The starting design is a 125-residue nanobody whose CDR3 lies along loops of a flavodoxin-like domain-containing protein from Candidatus Woesearchaeota. All structures and binding effects here are computed, not measured. Numbering is sequential along each chain, not by an antibody scheme.

Target: MKTLVVFYSMTGMTKEIAVHISEKLDCDIEEIFDVKTRKGILGFIKSGFESVFRIMPKIKETGLNPENYGLIIIGTPVWAGNMASPVRTYLFQNNEKLDKVAFFCTMQGNDNKKIFLEMERVSESEPLACLALTDSEIKQEKHIKKVKEFIKKIKDSGKR

Starting design: QVQLVESGGGSVQAGGSLRLSCAASGTLSDFKSVGWFRQAPGKEREGVAALSLKGGRTYYADSVKGRFTVSLDNAKNTVYLQMNSLKPEDTALYYCAASTPPMGKKIKASDFDYWGQGTQVTVSA

This is the structural model for those sequences.
Amino acid sequence: MKTLVVFYSMTGMTKEIAVHISEKLDCDIEEIFDVKTRKGILGFIKSGFESVFRIMPKIKETGLNPENYGLIIIGTPVWAGNMASPVRTYLFQNNEKLDKVAFFCTMQGNDNKKIFLEMERVSESEPLACLALTDSEIKQEKHIKKVKEFIKKIKDSGKR
Amino acid sequence: QVQLVESGGGSVQAGGSLRLSCAASGTLSDFKSVGWFRQAPGKEREGVAALSLKGGRTYYADSVKGRFTVSLDNAKNTVYLQMNSLKPEDTALYYCAASTPPMGKKIKASDFDYWGQGTQVTVSA
Repeated sequence: MKTLVVFYSMTGMTKEIAVHISEKLDCDIEEIFDVKTRKGILGFIKSGFESVFRIMPKIKETGLNPENYGLIIIGTPVWAGNMASPVRTYLFQNNEKLDKVAFFCTMQGNDNKKIFLEMERVSESEPLACLALTDSEIKQEKHIKKVKEFIKKIKDSGKR
Repeated sequence: QVQLVESGGGSVQAGGSLRLSCAASGTLSDFKSVGWFRQAPGKEREGVAALSLKGGRTYYADSVKGRFTVSLDNAKNTVYLQMNSLKPEDTALYYCAASTPPMGKKIKASDFDYWGQGTQVTVSA
């Protein structure tokens, strides 16, 4: 099944996991980029506000068309208990082009139930698998087993 | 073990309507999706309509959008396909199918493991 990993990353934690997954699956990968900056104290406040109020900011045009893939794996950091606002834009703009999906997130806390339900709602797709990782787990390299289990669940569901 | 049994097929004139039923002999709780497929003589089986059992999202082939409606009756463990404004090109053997993993937005026969025997629909000009 032709696969694409699409992700947004601000601090690099989500990117590290996206790259790891893409290497394990030997698949294409693409990063979502903001049109406008999020640096500094104002960028932090803007980021939290947008996630809380489900704002969809403008993102840079992506180069890979999700319609060409049987599976899209979408990765996001958790901002204020929700997906990063650029990821919301991507899912909304492309939901009709997404066939099968899987989700992952990186977070400092342990609040992940709402994020995957919201990603499912916006993408209009029930995911094959979901993976939540804390920044601590990634820094301590405790994520490797969880990533392997995520990939296994995806492969088991997509064997057909 | 689940069995899927289709009914409601028959002959109708173009512009007419039919409602197909797919009754499951076991529980639908083990499935994520139920779909309708059709196969005309000499053609490959194609997806027609499908229903995600979680949340009730529906999916349709472009050729049937606006004319066909898929629905679920949980109490009867039955999925329906309402076919309106039928055309001669809708003539086919119609199959009900079920899938344990979530389906994608494309209705693909390869995603479905459990199949009924089919019910014939014939639409005359």

In CDR3, Lys105 hydrogen bonds to the backbone of target Asn95, Leu98, Asp99 and Ser123, while Lys106 and Lys108 engage target Asp99. Pro101 rests on target Ser157, and Pro102 on Glu126 and Leu128. Binder Asp111 and Asp113 pair with target Lys100 and Arg160. From CDR1 and CDR2, Lys32, Lys54 and Arg57 meet target Glu126, Glu120 and Glu124, respectively.

Trial 1. Grafting R57K/G104D/K106R onto the starting design greatly loosens its predicted grip. No reliable pose emerges. Binder Gly104 only grazes target Asp99 and Lys100, and an aspartate there may be repelled by Asp99, though the three substitutions cannot be separated.

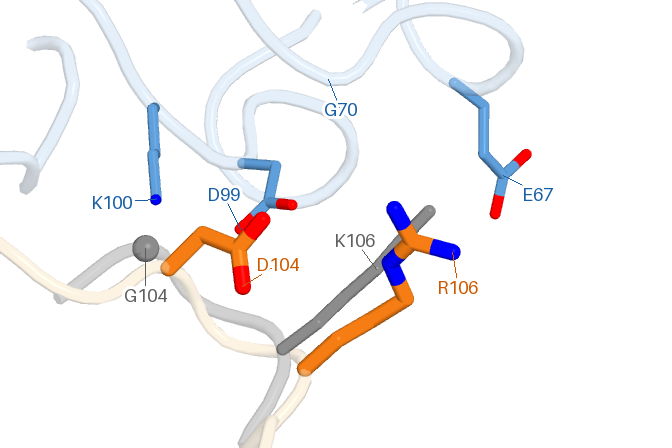
K106R and G104D overlaid on the earlier pose near target Glu67, Asp99 and Lys100, with old side chains gray, new ones orange and target residues blue. Only one of the repeated predictions is pictured each time, with dashes for its possible hydrogen bonds; only those that persist from model to model count as bonds in the text.

Trial 2. P101Y/K105R/K106R is likely beneficial for binding, relative to the starting design. The pose shifts, and binder Tyr101 extends from target Ser157 to Gly158 and Lys159. Arg105 keeps the backbone bonds with Asp99 and forms a salt bridge with Glu124, while Arg106 reaches the backbone of Glu67 and Lys97. Binder Lys32 and Lys54 lose their salt bridges, but Ser52 gains a hydrogen bond to target Glu126. The larger side chains may together engage more of the surface. This becomes the running best.

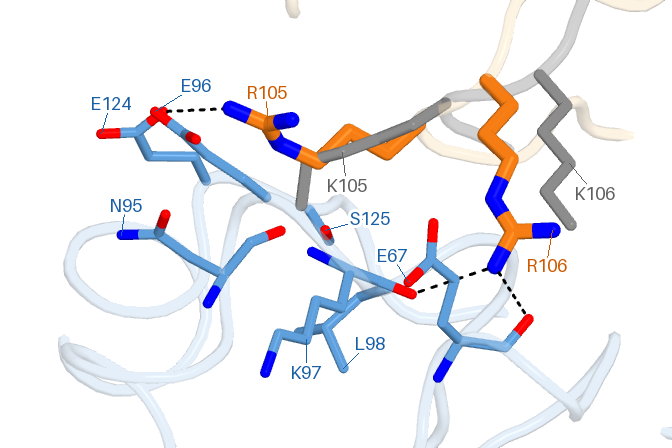
K105R and K106R with target Glu67, Asn95, Lys97 and Glu124.

Trial 3. R105L vs. the running best: predicted to be much weaker. The binder finds no dependable pose. Leucine can neither hydrogen bond through its side chain to target Asn95 nor pair with Glu124, which suggests that this polar site needs a donor.

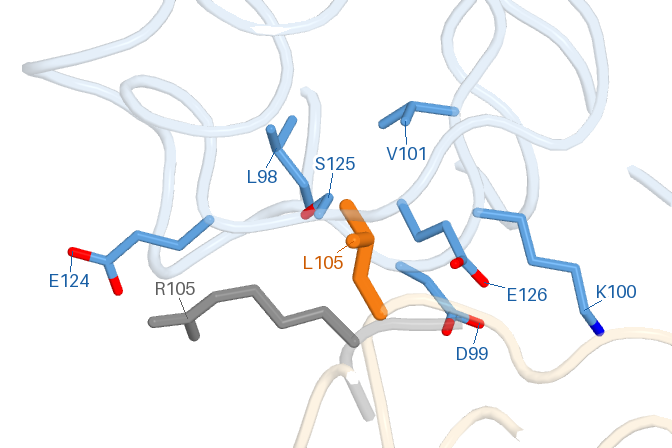
R105L overlaid on the earlier pose near target Leu98, Asp99 and Glu124.

Trial 4. Relative to the running best, G55N/R57S/G104E makes the modelled interaction far weaker. No convincing pose remains. Serine gives up the salt bridge from binder Arg57 to target Glu120, asparagine replaces a flexible glycine bonded to Glu126, and another acid lands near Asp99. Any of these could contribute.

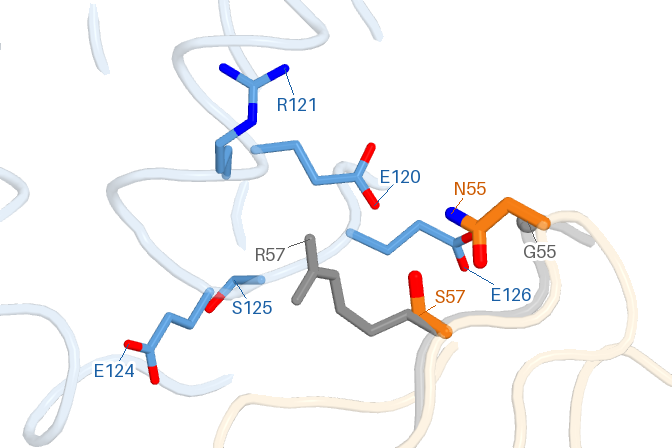
R57S and G55N overlaid on the earlier pose near target Glu120, Glu124 and Glu126.

Trial 5. Grafting R57L onto the running best improves its predicted grip. Binder Leu57 loses the salt bridge with target Glu120 but still lies against Glu124 and Ser125, so packing appears sufficient here. Elsewhere, Tyr59 moves its hydrogen bond from the backbone of target Glu126 to that of Glu124, Tyr101 bonds to the Asp156 backbone, and binder Lys54 leaves the like charge of target Lys153. The gain may come from this resettling. R57L is carried forward.

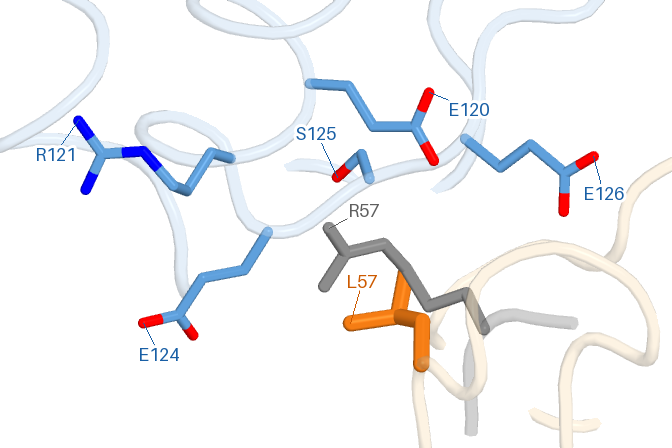
R57L with target Glu120, Glu124 and Ser125.

Trial 6. L57D/Y59L/R105K is likely, relative to the running best, highly detrimental to binding. The pose becomes uncertain. Binder Asp57 would put negative charge beside target Glu124, and Leu59 lacks the hydroxyl for bonding to that residue's backbone. Both are plausible costs, though neither is tested alone.

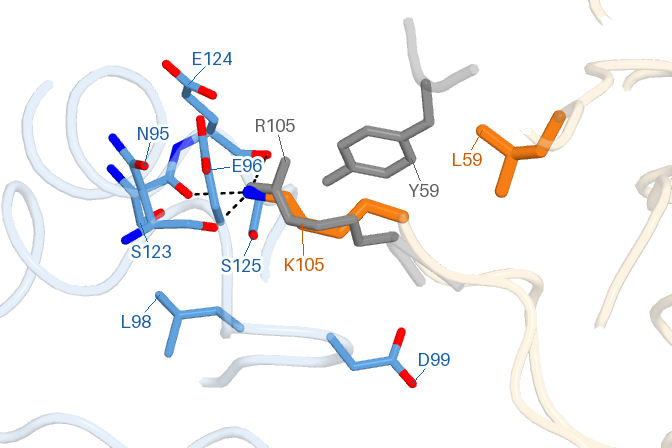
R105K and Y59L with target Asn95, Asp99 and Glu124.

Trial 7. S52Y/Y59D/P102E vs. the running best: much weaker in the prediction. No trustworthy pose is found. A bulky ring replaces the small serine bonded to target Glu126, while acids replace the binder residues touching Glu124 and Glu126. Crowding and repulsion could both be at work.

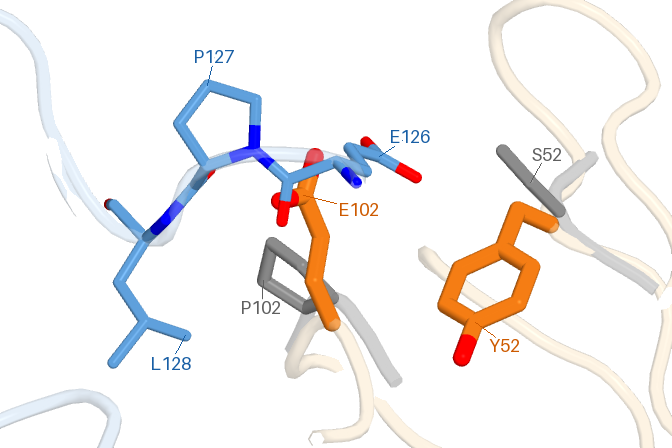
P102E and S52Y overlaid on the earlier pose near target Glu126, Pro127 and Leu128.

Trial 8. Relative to the running best, L57K/Y101E/R105K makes the computed interaction far weaker. Binder Lys57 gains a salt bridge with target Glu124, and Lys105 preserves the backbone bonds that arginine makes. Glu101 bonds to Ser157 but loses the ring's contact with Asp156, and binder Ser52 and Tyr59 lose their hydrogen bonds. New charge pairs apparently do not offset these losses.

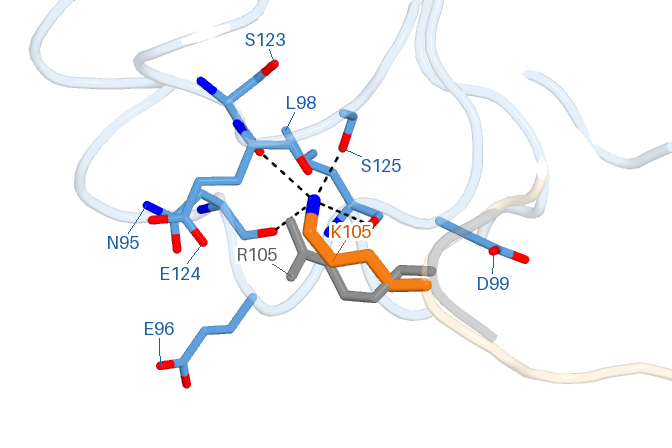
R105K with target Asn95, Leu98, Asp99 and Ser123.

Trial 9. Grafting L57I/P102G/R106T onto the running best sharply loosens its modelled grip. The pose shifts, taking binder Ile57 toward target Glu120 and Arg121. Gly102 only brushes the surface that proline covers at Glu126 and Leu128. Thr106 scarcely reaches Asp99 and loses arginine's bonds to the backbone of Glu67, Tyr69 and Lys97. Shortening both CDR3 side chains probably leaves the loop poorly supported.

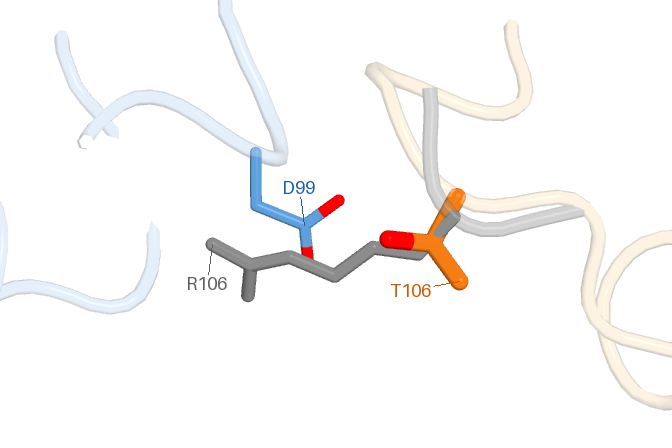
R106T near target Asp99, with the old binder overlaid on the new pose.

Trial 10. P102T is likely, relative to the running best, about neutral for binding. Binder Thr102 keeps the packing on target Glu126 and Leu128, and its backbone bonds to that of Ser157, while Tyr101 loses Asp156. A compact side chain seems to suffice, even without the ring. Proline stays.

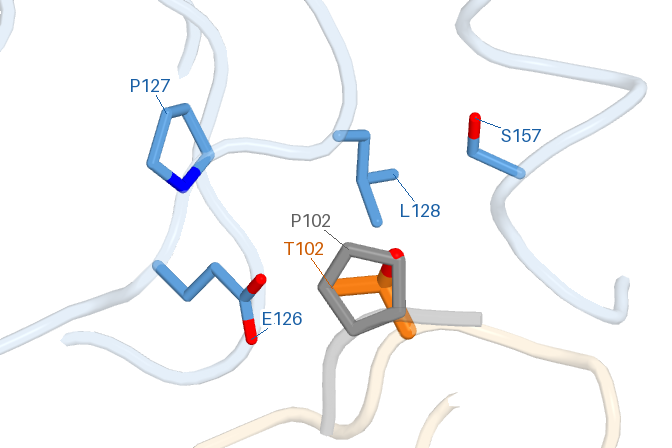
P102T with target Glu126, Leu128 and Ser157.

Trial 11. L57R/Y101E/R105K vs. the running best: expected to be much weaker. Binder Arg57 touches target Glu124, Lys105 keeps part of its backbone network, and Tyr59 loses its hydrogen bond. Glu101 again holds Ser157 without Asp156. Trial 8 shares Y101E/R105K, making that pair suspect. An acid near target Asp156 is a plausible cause, but it is never isolated.

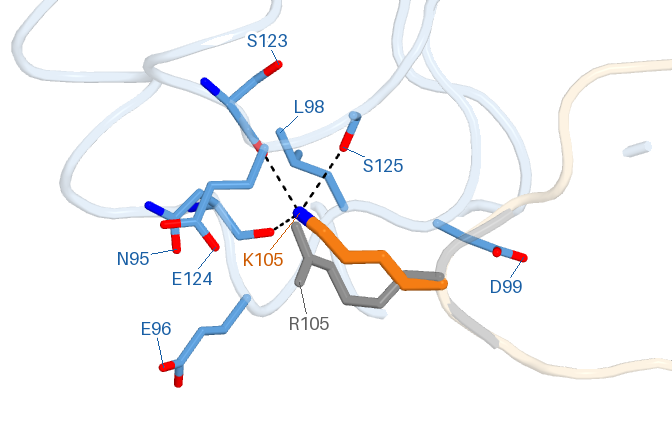
R105K with target Asn95, Asp99, Ser123 and Ser125.

Trial 12. Relative to the running best, Y101F makes the predicted interaction neither appreciably stronger nor weaker. Binder Phe101 loses the hydrogen bond to target Asp156 yet lies against Asp156, Ser157 and Arg160. The ring therefore seems to matter more than the hydroxyl. Tyrosine is retained.

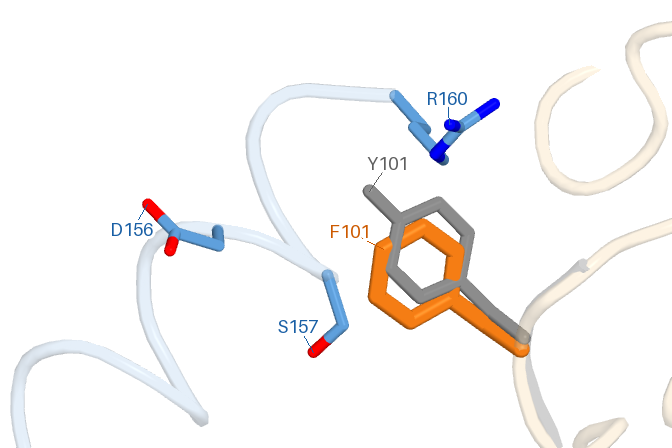
Y101F with target Asp156, Ser157 and Arg160.

Trial 13. Grafting S52N/Y101L/R105L onto the running best greatly loosens its computed grip. No credible pose results. The substitutions alter the binder's donor to target Glu126, remove the ring at Asp156 and strip the donors from position 105. R105L alone has a similar effect in trial 3, so little can be inferred about the other two.

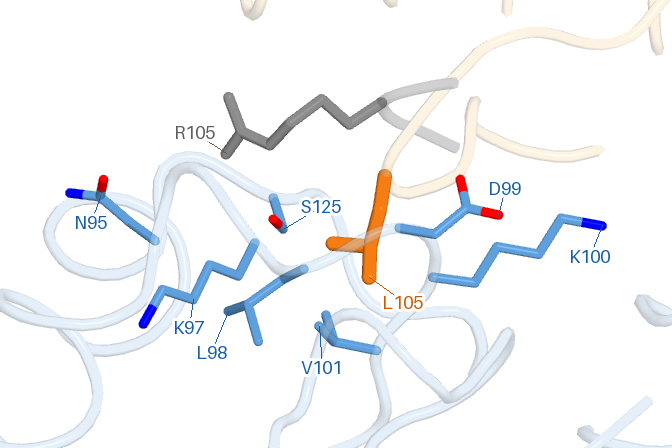
R105L overlaid on the earlier pose near target Asn95, Leu98 and Asp99.

Trial 14. K54R/G55L/Y59R is likely, relative to the running best, beneficial for binding. Binder Lys54 and Gly55 have no steady target contact, whereas Arg54 forms salt bridges with Glu120 and Glu126, and Leu55 lies against both. Arg59 preserves the bond to the Glu124 backbone. In CDR3, Arg106 trades bonds to target Tyr69 and Lys97 for a salt bridge with Asp99. Added positive charge and packing plausibly suit this acidic patch, and all three substitutions are carried forward.

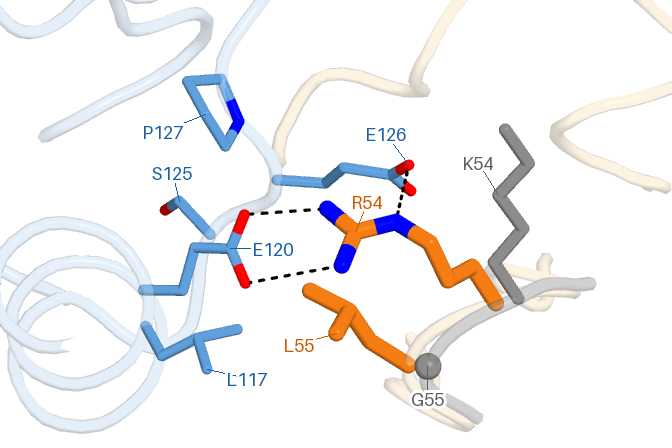
K54R and G55L with target Leu117, Glu120 and Glu126.

Trial 15. R105N vs. the running best: predicted to be weaker. Binder Asn105 keeps its backbone bonds with target Asp99 and bonds to the backbone of Glu96 and Leu98, but loses Asn95, Ser123, Glu124 and Ser125. Asparagine is polar, yet seems too short to span both sides of this site.

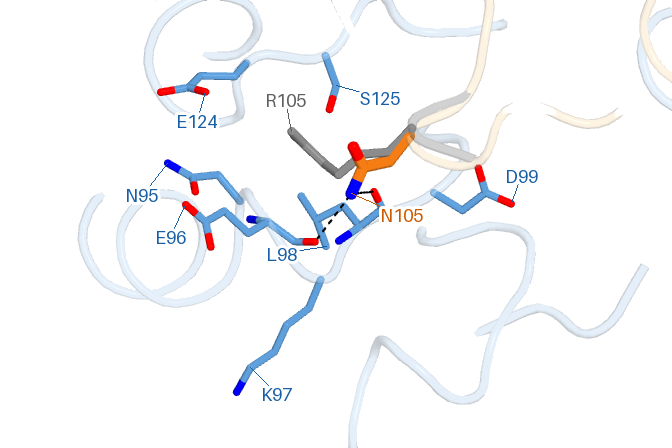
R105N with target Glu96, Leu98, Asp99 and Glu124.

Trial 16. Relative to the running best, D113E leaves the modelled interaction about as strong. The salt bridge from binder Asp113 to target Arg160 disappears, and the glutamate finds no steady partner, suggesting that this pair contributes little. Aspartate stays.

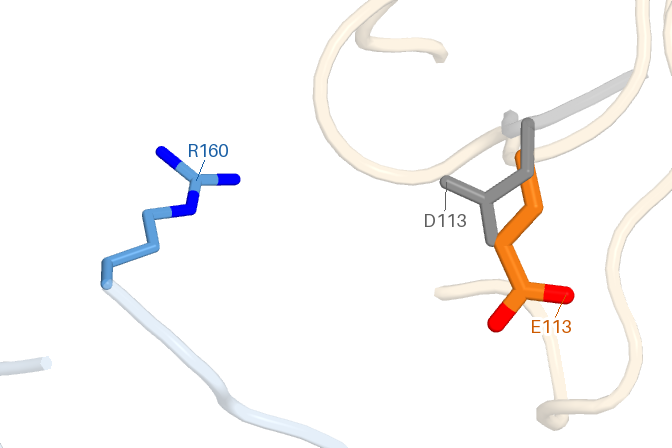
D113E with target Arg160.

The overall best is the design from trial 14, which carries K54R/G55L/R57L/Y59R/P101Y/K105R/K106R. It has a confidently modelled interface and is predicted to bind far better than the start.

Final design: QVQLVESGGGSVQAGGSLRLSCAASGTLSDFKSVGWFRQAPGKEREGVAALSLRLGLTRYADSVKGRFTVSLDNAKNTVYLQMNSLKPEDTALYYCAASTYPMGRRIKASDFDYWGQGTQVTVSA

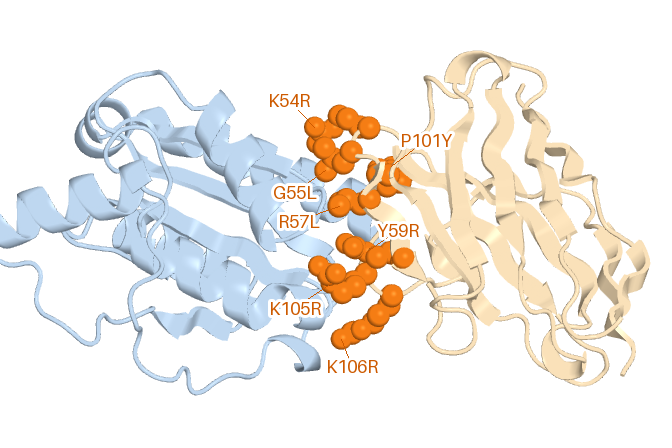
The whole final complex, with the target pale blue, the binder pale orange and side chains that differ from the start as orange spheres.

The predictions favor a long, positively charged donor at binder position 105, bridging the target backbone around Asn95 to Asp99 and Ser123 to Ser125. Arginine fills this role in the best design, while asparagine is plainly worse and leucine far worse. Arg106 and Lys108 support it at target Asp99, and Asp111 pairs with Lys100, although those last two binder positions are untested. Position 101 suits an aromatic ring against target Asp156 and Ser157, and 102 suits proline or threonine against Glu126 and Leu128.

Over target Glu120, Glu124 and Glu126, the predictions favor a CDR2 that mixes donors with nonpolar packing: serine at 52, arginine at 54 and 59, and leucine at 55 and 57. Of these, only Leu57 is shown to help on its own. Beyond losing the long donor at 105, the changes to avoid are shrinking 102 and 106 together and placing acids at 57, 59, 101, 102 or 104, although both cautions rest on combined substitutions.